Interviewer: The target's strand at this site carries a phenylalanine, and two of the binder's side chains pack against it. The target is the hypersensitive response-inducing protein from Didymosphaeriaceae, or possibly one domain of it, and the binder is a 92-residue minibinder. All structures and binding effects discussed here are computed, and none has been measured.

Target sequence: MQFTIAASTLFAALAAASPASGLEERQTPAVFATFYRSTGCNHPVDIITPPSPLPLTQDTLPCHDITVPQTVKCTEFTNSTLTRRIRLYNQPGCPERGTNVNFVTFDPANPNNNKLNLPTVRSYRFLAPGESKV
Starting binder sequence: MDIDELIELLKEQEDDELDELFDLDFDFELIYPNEDSGYKVLVPGREDEDGINEYKLIIYNEKDGSFQFLVHRTDDEDITPEDVVKQNFDFR

Modelled complex:
């Protein structure tokens, strides 16, 4: 068992081998959502404030319920540092089944597809890696 | 533009999920949700295997060339593609 020599060197190397820790600690993946009361996300006068702009921090929770005071028709995502897709639902609880369940998905790998037409937004979640955006 | 032209334009995007939808050989229907928006909605055929009807809309924005997917799930067997588009776009 050569653990003594490797362990001592490994512990010191592990402490010294965290040179990029400071760079990685400054960012939690997130995105800003701007909600519009009109289709297309094209008219600043249609922005719903509050809650826009709403920061959404990436996590692995199963669902986040949100309430926008007025009927949303389009959600614009900006300033994304996401590493996962985000799915918006028209119903609370991120439902997988049920009557009139609608969802749209923003893929940070396709940043130009950032204006998502969905009437009403009531919940969202971040998708697992490899989960379909459709 | 017509439906065949839109499908060929979307195939040029080389998006994996677009390609998967087009490989399923659906009879797509083209719907215009409102007359001033420049949006065109491509609706594949309904998928129903487990008592849930699912529509996967491809929403194309002619003004900027972007597209999105919108998925509608329902246990309502009477819903039509036009109904799904009307629920998701304001052109009443």
């Amino acid at each position: 068992m050569q653990f003594t020599i490797a362990a001592s060197t490994l512990f010191a190397a592990l402490a010294a081998a965290s040179p990029a820790s400071g760079l990685e600690e400054r960012q939690t993946p997130a995105v800003f959502a701007t909600f519009y009361r009109s289709t297309g996300c094209n008219h600043p006068v249609d922005i719903i404030t509050p809650p826009s702009p709403l920061p959404l921090t990436q996590d692995t929770l199963p669902c986040h319920d949100i309430t926008v005071p007025q009927t949303v028709k389009c959600t614009e995502f900006t300033n994304s540092t996401l590493t996962r897709r985000i799915r918006l639902y028209n119903q609370p609880g991120c439902p997988e089944r049920g009557t009139n369940v609608n969802f749209v998905t923003f893929d940070p790998a396709n940043p130009n597809n950032n204006k998502l037409n969905l009437p009403t937004v009531r919940s969202y979640r971040f998708l697992a890696p490899g989960e379909s955006k459709v | 533009m017509d439906i065949d032209e839109l499908i060929e334009l979307l195939k040029e995007q080389e998006d994996d999920e677009l390609d998967e939808l087009f490989d399923l050989d659906f009879d797509f229907e083209l719907i215009y949700p409102n007359e001033d928006s420049g949006y065109k909605v491509l609706v594949p055929g309904r998928e129903d295997e487990d008592g849930i009807n699912e529509y996967k809309l491809i929403i194309y924005n002619e003004k900027d060339g972007s597209f999105q997917f919108l998925v509608h799930r329902t246990d309502d067997e009477d819903i039509t593609p036009e109904d799904v588009v009307k629920q998701n776009f304001d052109f009443r």

Interviewer: How does this first template hold the site?

Designer: Mostly through its fourth strand. The phenylalanine is the target's Phe103. Binder Val71 pairs with it backbone to backbone and packs on it and on Val134, while binder Arg73 packs on it too. Along the same strand, binder Gln68 meets Asn117, and binder Phe69 covers Lys133 and Val134. Binder Asp15 and Glu17 also reach the target's tail, around Ser132 to Val134.

Interviewer: The first step pairs Asp2 to Thr, near the binder's start, with Phe28 to Tyr on its first strand. What happens?

Designer: The variant is far less likely to bind, by the model, so the template stays. Neither original residue has a steady contact with the target, and the model finds no placement of the variant it trusts. The contacts therefore don't explain the drop.

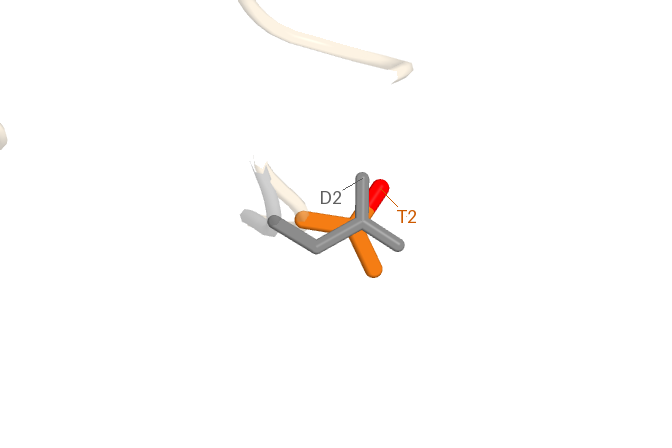
Asp2 to Thr on the binder, laid onto the earlier design's pose, with the old side chain gray, the new one orange and no target residue close enough to draw. Each close-up shows one of several predicted models, with close polar atoms joined by dashes; some don't hold up in repeat predictions, and the text doesn't count them.

Interviewer: Next, two substitutions on the fourth strand: Ser66 to Tyr and Gln68 to Arg.

Designer: Together they are predicted to diminish binding severely, and the template is kept. Ser66 packs on the target's Asn113. Gln68 packs on Leu116 and Asn117 and hydrogen-bonds with Asn117, including its backbone. No reliable pose shows what replaces those contacts. Perhaps a large ring and a charged chain suit this snug, polar stretch poorly, but the pair can't be separated.

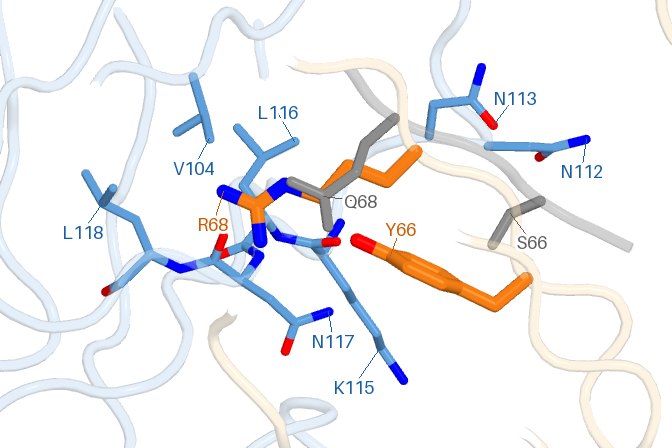
Ser66 to Tyr and Gln68 to Arg, laid onto the earlier design's pose, near the target's Asn113, Leu116 and Asn117.

Interviewer: Then Tyr39 to His, on the binder's second strand, comes with Val71 to Ile, opposite Phe103.

Designer: This is a much poorer predicted binder, and it is set aside. In the template, Tyr39 packs on the target's Gly40 and hydrogen-bonds with Asn117, while Val71 has the contacts with Phe103 and Val134 described earlier. The variant's pose is too uncertain to compare. One possible reason is that isoleucine's extra bulk is unwelcome at 71, though histidine may be equally to blame.

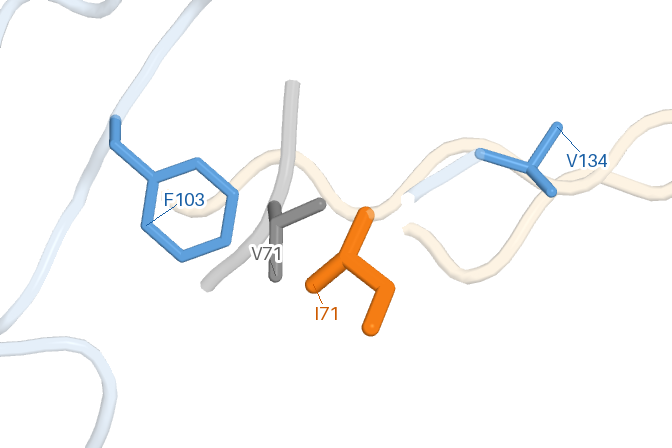
Val71 to Ile on the binder, beside the target's Phe103 and Val134.

Interviewer: The following step returns to position 66 with Ser66 to Thr, and adds Asn88 to Val on the third helix.

Designer: Predicted binding is improved, and this variant becomes the template. Thr66 makes only slight contact with the target's Asn112 and Asn113. At 88, a hydrogen bond to Asn102 and packing on Pro119 give way to packing on Asn117. A few other packing contacts, from Glu17, Tyr39 and His72, drop out. The gain may come from valine's greasier side chain, which leaves no polar group to satisfy, but the two substitutions arrive together.

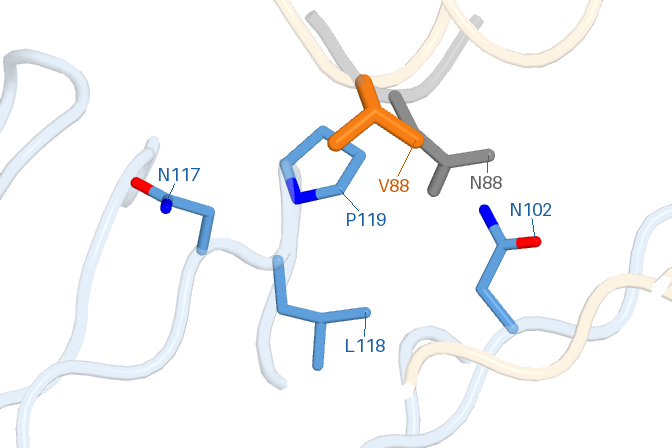
Asn88 to Val on the binder, near the target's Asn102, Asn117, Leu118 and Pro119.

Interviewer: On that new template, Glu17 to Asp on the second helix is joined by Gln68 to Glu.

Designer: The pair is predicted to bind far worse, so it goes no further. Glu17 packs on the target's Lys133 and Val134, and Gln68 still holds Leu116 and Asn117. The variant has no dependable pose. A charge at 68 may again be a poor stand-in for a neutral amide, since arginine and glutamate both appear in strongly losing pairs, but the shorter acid at 17 could also matter.

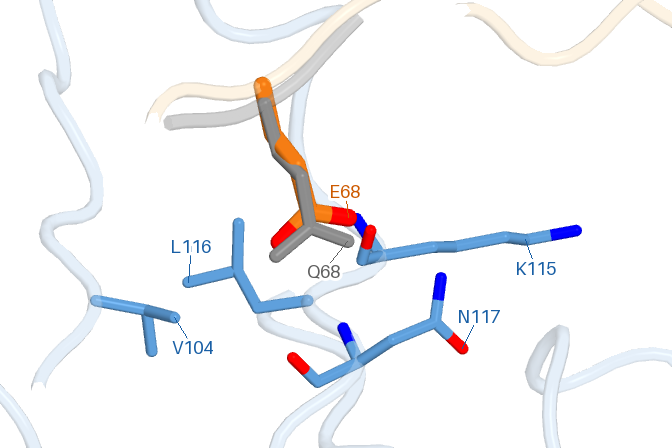
Gln68 to Glu on the binder, laid onto the earlier design's pose, near the target's Lys115, Leu116 and Asn117.

Interviewer: What about Ile52 to Asn, in a loop, with Asp90 to Glu near the binder's end?

Designer: Predicted binding is essentially unchanged, and the template stays. Ile52 only grazes the target's Gly98, and Asn52 only grazes Arg97. Asp90's salt bridge with Lys73 weakens to a slight touch in Glu90. Elsewhere, Thr74 gains a hydrogen bond to the backbone of Asn100 as Asp75 loses one to Thr99. That trade may help to even things out.

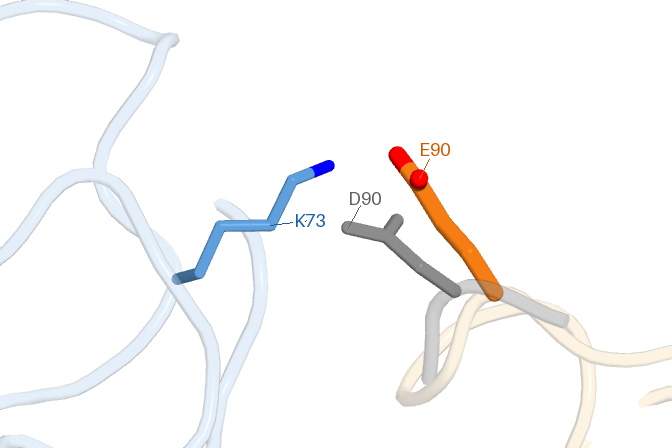
Asp90 to Glu on the binder, facing the target's Lys73.

Interviewer: Now positions 39 and 71 change again, this time Tyr39 to Glu and Val71 to Arg.

Designer: The result is a poorer predicted binder, and it is not carried forward. Yet the polar contacts multiply. Glu39 hydrogen-bonds with the target's Thr39 and Asn117 and with the backbone of Gly40, and binder Asp64 gains a salt bridge with Lys115. Arg71 keeps its pairing with Phe103 and its packing, and adds a hydrogen bond to the backbone of Val134. It also brings a positive charge close to the target's Arg87, and that repulsion is a plausible cost.

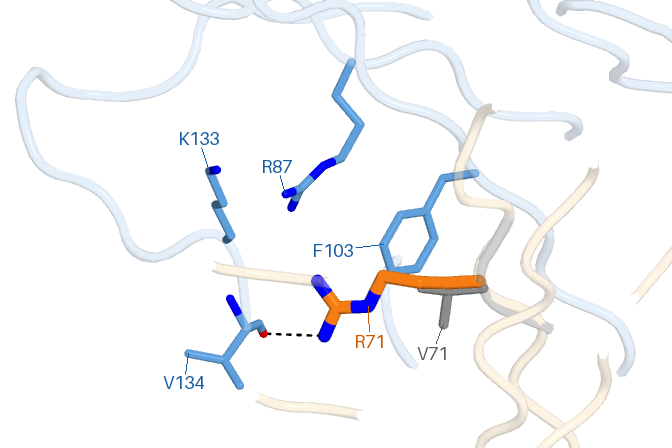
Val71 to Arg on the binder, near the target's Arg87, Phe103, Lys133 and Val134.

Interviewer: Gln87 to Glu, on the third helix, then comes with another Asp90 to Glu.

Designer: The model sees no real difference in binding, so the template holds. Glu87 packs on the target's Pro119, where Gln87 made only slight contact, and Glu90 keeps the salt bridge with Lys73. Ile79 also gains packing on Thr99 and Asn100, and the backbone of Val88 bonds with Thr39. At 90, the two acids carry the same charge, which may be why the swap is tolerated.

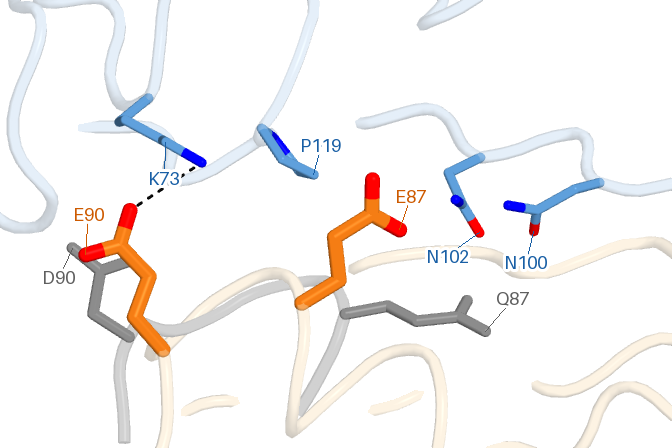
Gln87 to Glu and Asp90 to Glu on the binder, near the target's Lys73, Asn100, Asn102 and Pro119.

Interviewer: Two loop positions are next: Ser37 to Leu and Ile52 to Arg.

Designer: This variant is more likely to bind, by the model, and it takes over as the template. Neither new side chain holds a steady contact with the target, so the contacts at the changed positions don't explain the gain. The shifts lie elsewhere. Glu17 gains a hydrogen bond to the backbone of Lys133, and Asp75 swaps a hydrogen bond with Thr99 for a salt bridge with Arg97. Less helpfully, Asp15 now sits near the target's Asp107, which is also negative.

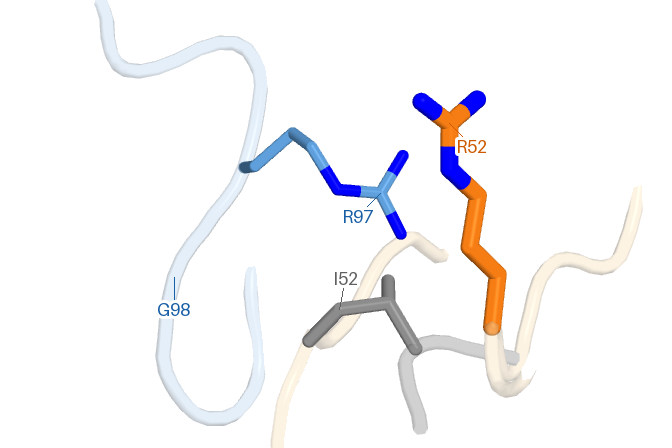
Ile52 to Arg on the binder, near the target's Arg97 and Gly98.

Interviewer: Suppose Arg52 goes back to Ile, and Phe69 to Ile is made on the fourth strand.

Designer: That is predicted to weaken binding, and the template remains. Ile52 again only brushes Arg97 and Gly98. Phe69 packs on both Lys133 and Val134, but Ile69 reaches only Val134. Glu17 loses its salt bridge with Arg85 and its bond to the backbone of Lys133, and Asp75 loses Arg97, although Asp15 and Asp16 pick up polar contacts. The smaller, non-aromatic side chain at 69 may cover the tail less well, but the reversal at 52 clouds the case.

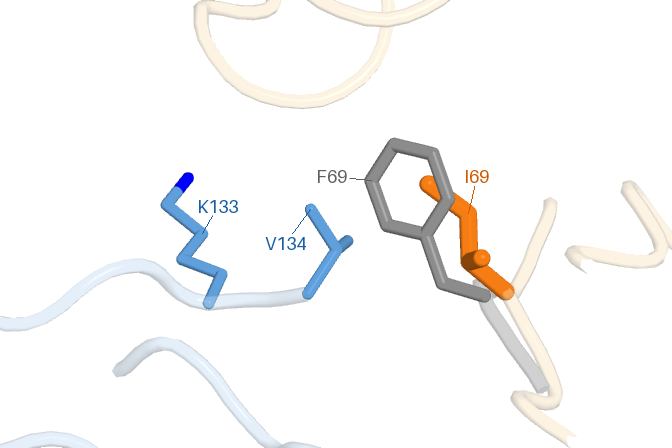
Phe69 to Ile on the binder, against the target's Lys133 and Val134.

Interviewer: And Gly45 to Ala, in a loop, with Phe67 to Tyr on the fourth strand?

Designer: Predicted binding barely moves, and the template is retained. Position 45 has no steady contact before or after. Tyr67 keeps what Phe67 has, a hydrogen bond from its backbone to the target's Asn113 and packing on that same residue. Tyrosine preserves the aromatic ring, which probably explains the tolerance.

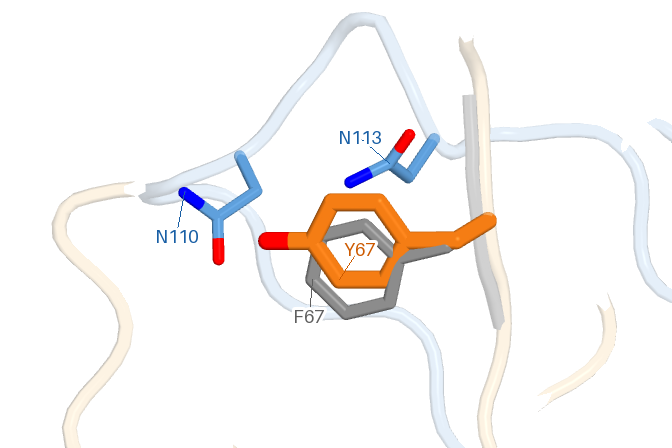
Phe67 to Tyr on the binder, near the target's Asn110 and Asn113.

Interviewer: Gln87 to Glu returns, now with Phe89 to Leu near the binder's end.

Designer: The variant is predicted to bind worse and is dropped. Gln87 hydrogen-bonds with the target's Asn100 and Asn102, but Glu87 keeps only Asn100. Phe89's packing on Thr39 becomes packing on Asn117 and a hydrogen bond from the backbone of Leu89 to Thr39. Asp15 and Glu17 also lose contacts with the tail. Losing the ring at 89 may hurt, since Gln87 to Glu makes little difference in its earlier pairing, but the template has changed since then.

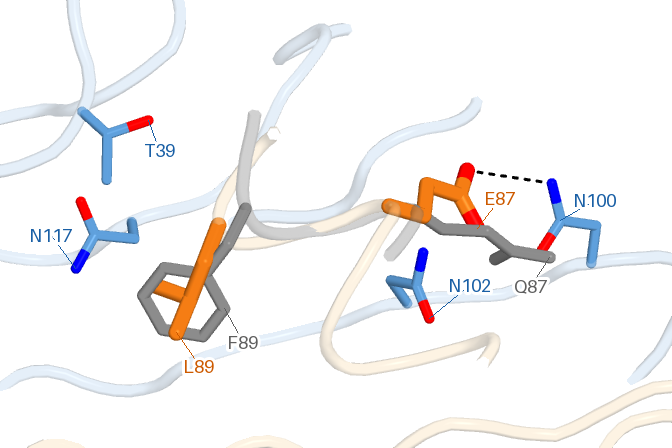
Gln87 to Glu and Phe89 to Leu on the binder, near the target's Thr39, Asn100, Asn102 and Asn117.

Interviewer: What follows from Glu17 to Met with Phe89 to Ile?

Designer: Binding is predicted to be reduced, so the template is unchanged. Met17 still packs on Lys133 and Val134, but the salt bridge with Arg85, the bond to the backbone of Lys133 and the packing on Ser132 are gone. Ile89 makes only slight contact with Thr39. Asp75 also loses its bonds with Arg97 and Gly98. A neutral side chain can't replace glutamate's charge beside Arg85, a likely part of the loss.

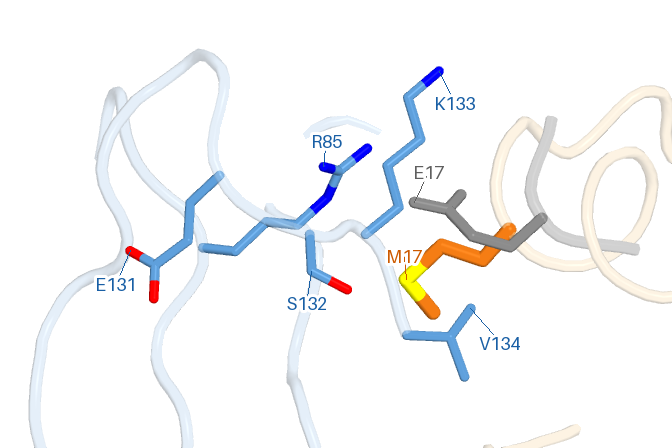
Glu17 to Met on the binder, near the target's Arg85, Ser132, Lys133 and Val134.

Interviewer: Phe69 to Ile comes back as well, paired with Val88 to Ile.

Designer: Once more it is the poorer predicted binder, and it is not kept. Ile69 again loses Lys133 and keeps Val134. Ile88 packs on Pro119 but no longer on Asn117. Since Phe69 to Ile loses with two different partners, the lost aromatic bulk is a reasonable suspect, though never tested alone.

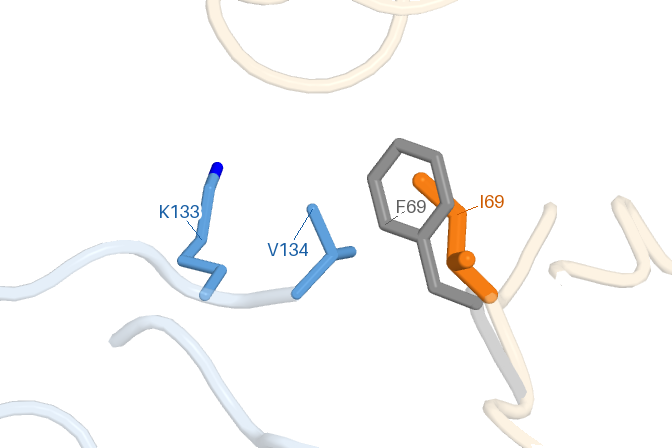
Phe69 to Ile on the binder, against the target's Lys133 and Val134.

Interviewer: Then two leucines: Glu17 to Leu and Val71 to Leu.

Designer: Predicted binding is sharply reduced, and the template stands. Leu71 keeps the contacts of Val71 with Phe103 and Val134, so nothing there accounts for the fall. Leu17 packs on Lys133 and Val134 but, like methionine, loses the polar contacts. Glu14 gains a salt bridge with Lys133 as Asp15 loses its own. The missing charge at 17 is the clearer clue.

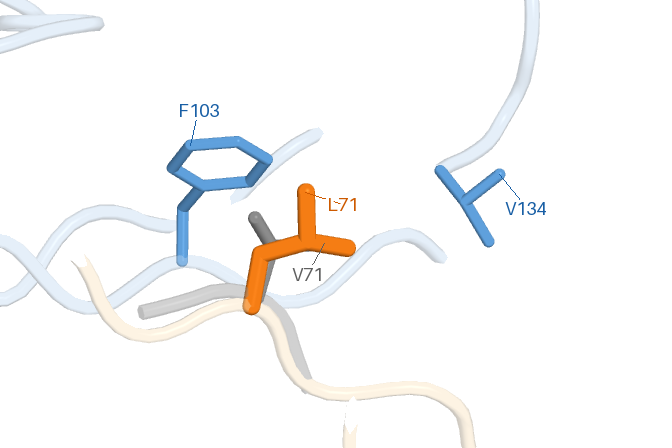
Val71 to Leu on the binder, beside the target's Phe103 and Val134.

Interviewer: And Phe67 to Leu with Phe89 to Tyr?

Designer: The pair is far less likely to bind, by the model, and the template is not replaced. The backbone of Leu67 still bonds with Asn113, but the packing there disappears. Tyr89 actually packs on more, touching Asn117 as well as Thr39. Farther off, Glu17 loses the backbone of Lys133 and Asp75 loses Arg97. Leucine's lack of an aromatic ring at 67 may be the weak point, as tyrosine there is tolerated.

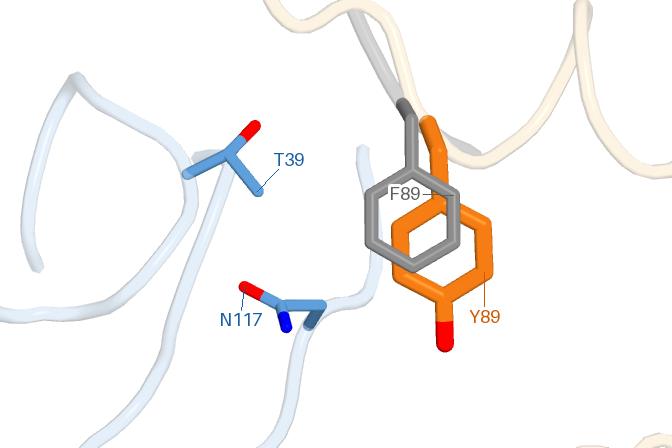
Phe89 to Tyr on the binder, near the target's Thr39 and Asn117.

Interviewer: Which design stands at the end?

Designer: The template from the step with Ser37 to Leu and Ile52 to Arg, which also carries Ser66 to Thr and Asn88 to Val. It is a far better predicted binder than the starting design, and the model is confident in its interface.

Final binder sequence: MDIDELIELLKEQEDDELDELFDLDFDFELIYPNEDLGYKVLVPGREDEDGRNEYKLIIYNEKDGTFQFLVHRTDDEDITPEDVVKQVFDFR

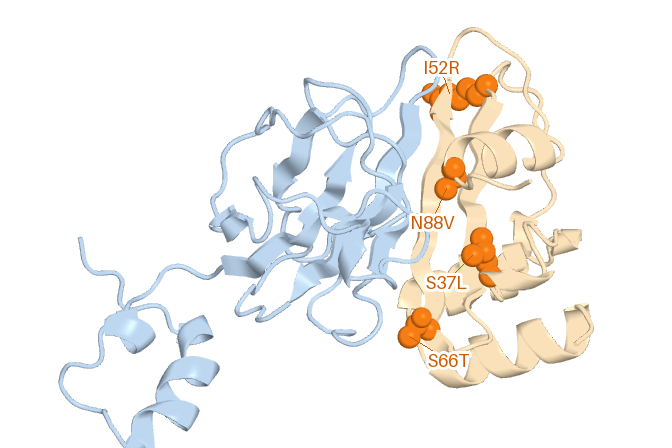
The whole final complex, with the target pale blue, the binder pale orange and the side chains that differ from the start shown as orange spheres.

Interviewer: So what does this target want from a binder?

Designer: The predictions favor a strand that pairs with the target around Phe103, with compact Val71 packing there. Isoleucine, leucine and arginine at 71 all sit in losing pairs, and arginine also meets the like charge of Arg87. Next to it, a neutral amide at 68 suits Asn117, while either charge appears only in strongly losing pairs. Position 67 favors an aromatic ring against Asn113, and 69 favors phenylalanine over Lys133 and Val134.

Around that strand, Glu17 combines length with a negative charge near Arg85 and Lys133. Aspartate, methionine and leucine all lose there, always in company. Phe89 against Thr39 also looks worth keeping, as does Tyr39, which bonds with Asn117. Valine at 88 belongs to an improving pair, and an acid at 90 can face Lys73. The main things to avoid are trimming the aromatic residues, stripping the charge from 17 and placing positive charge near Arg87. Because every step changes two residues, these remain preferences drawn from predictions, and single substitutions would be needed to separate them.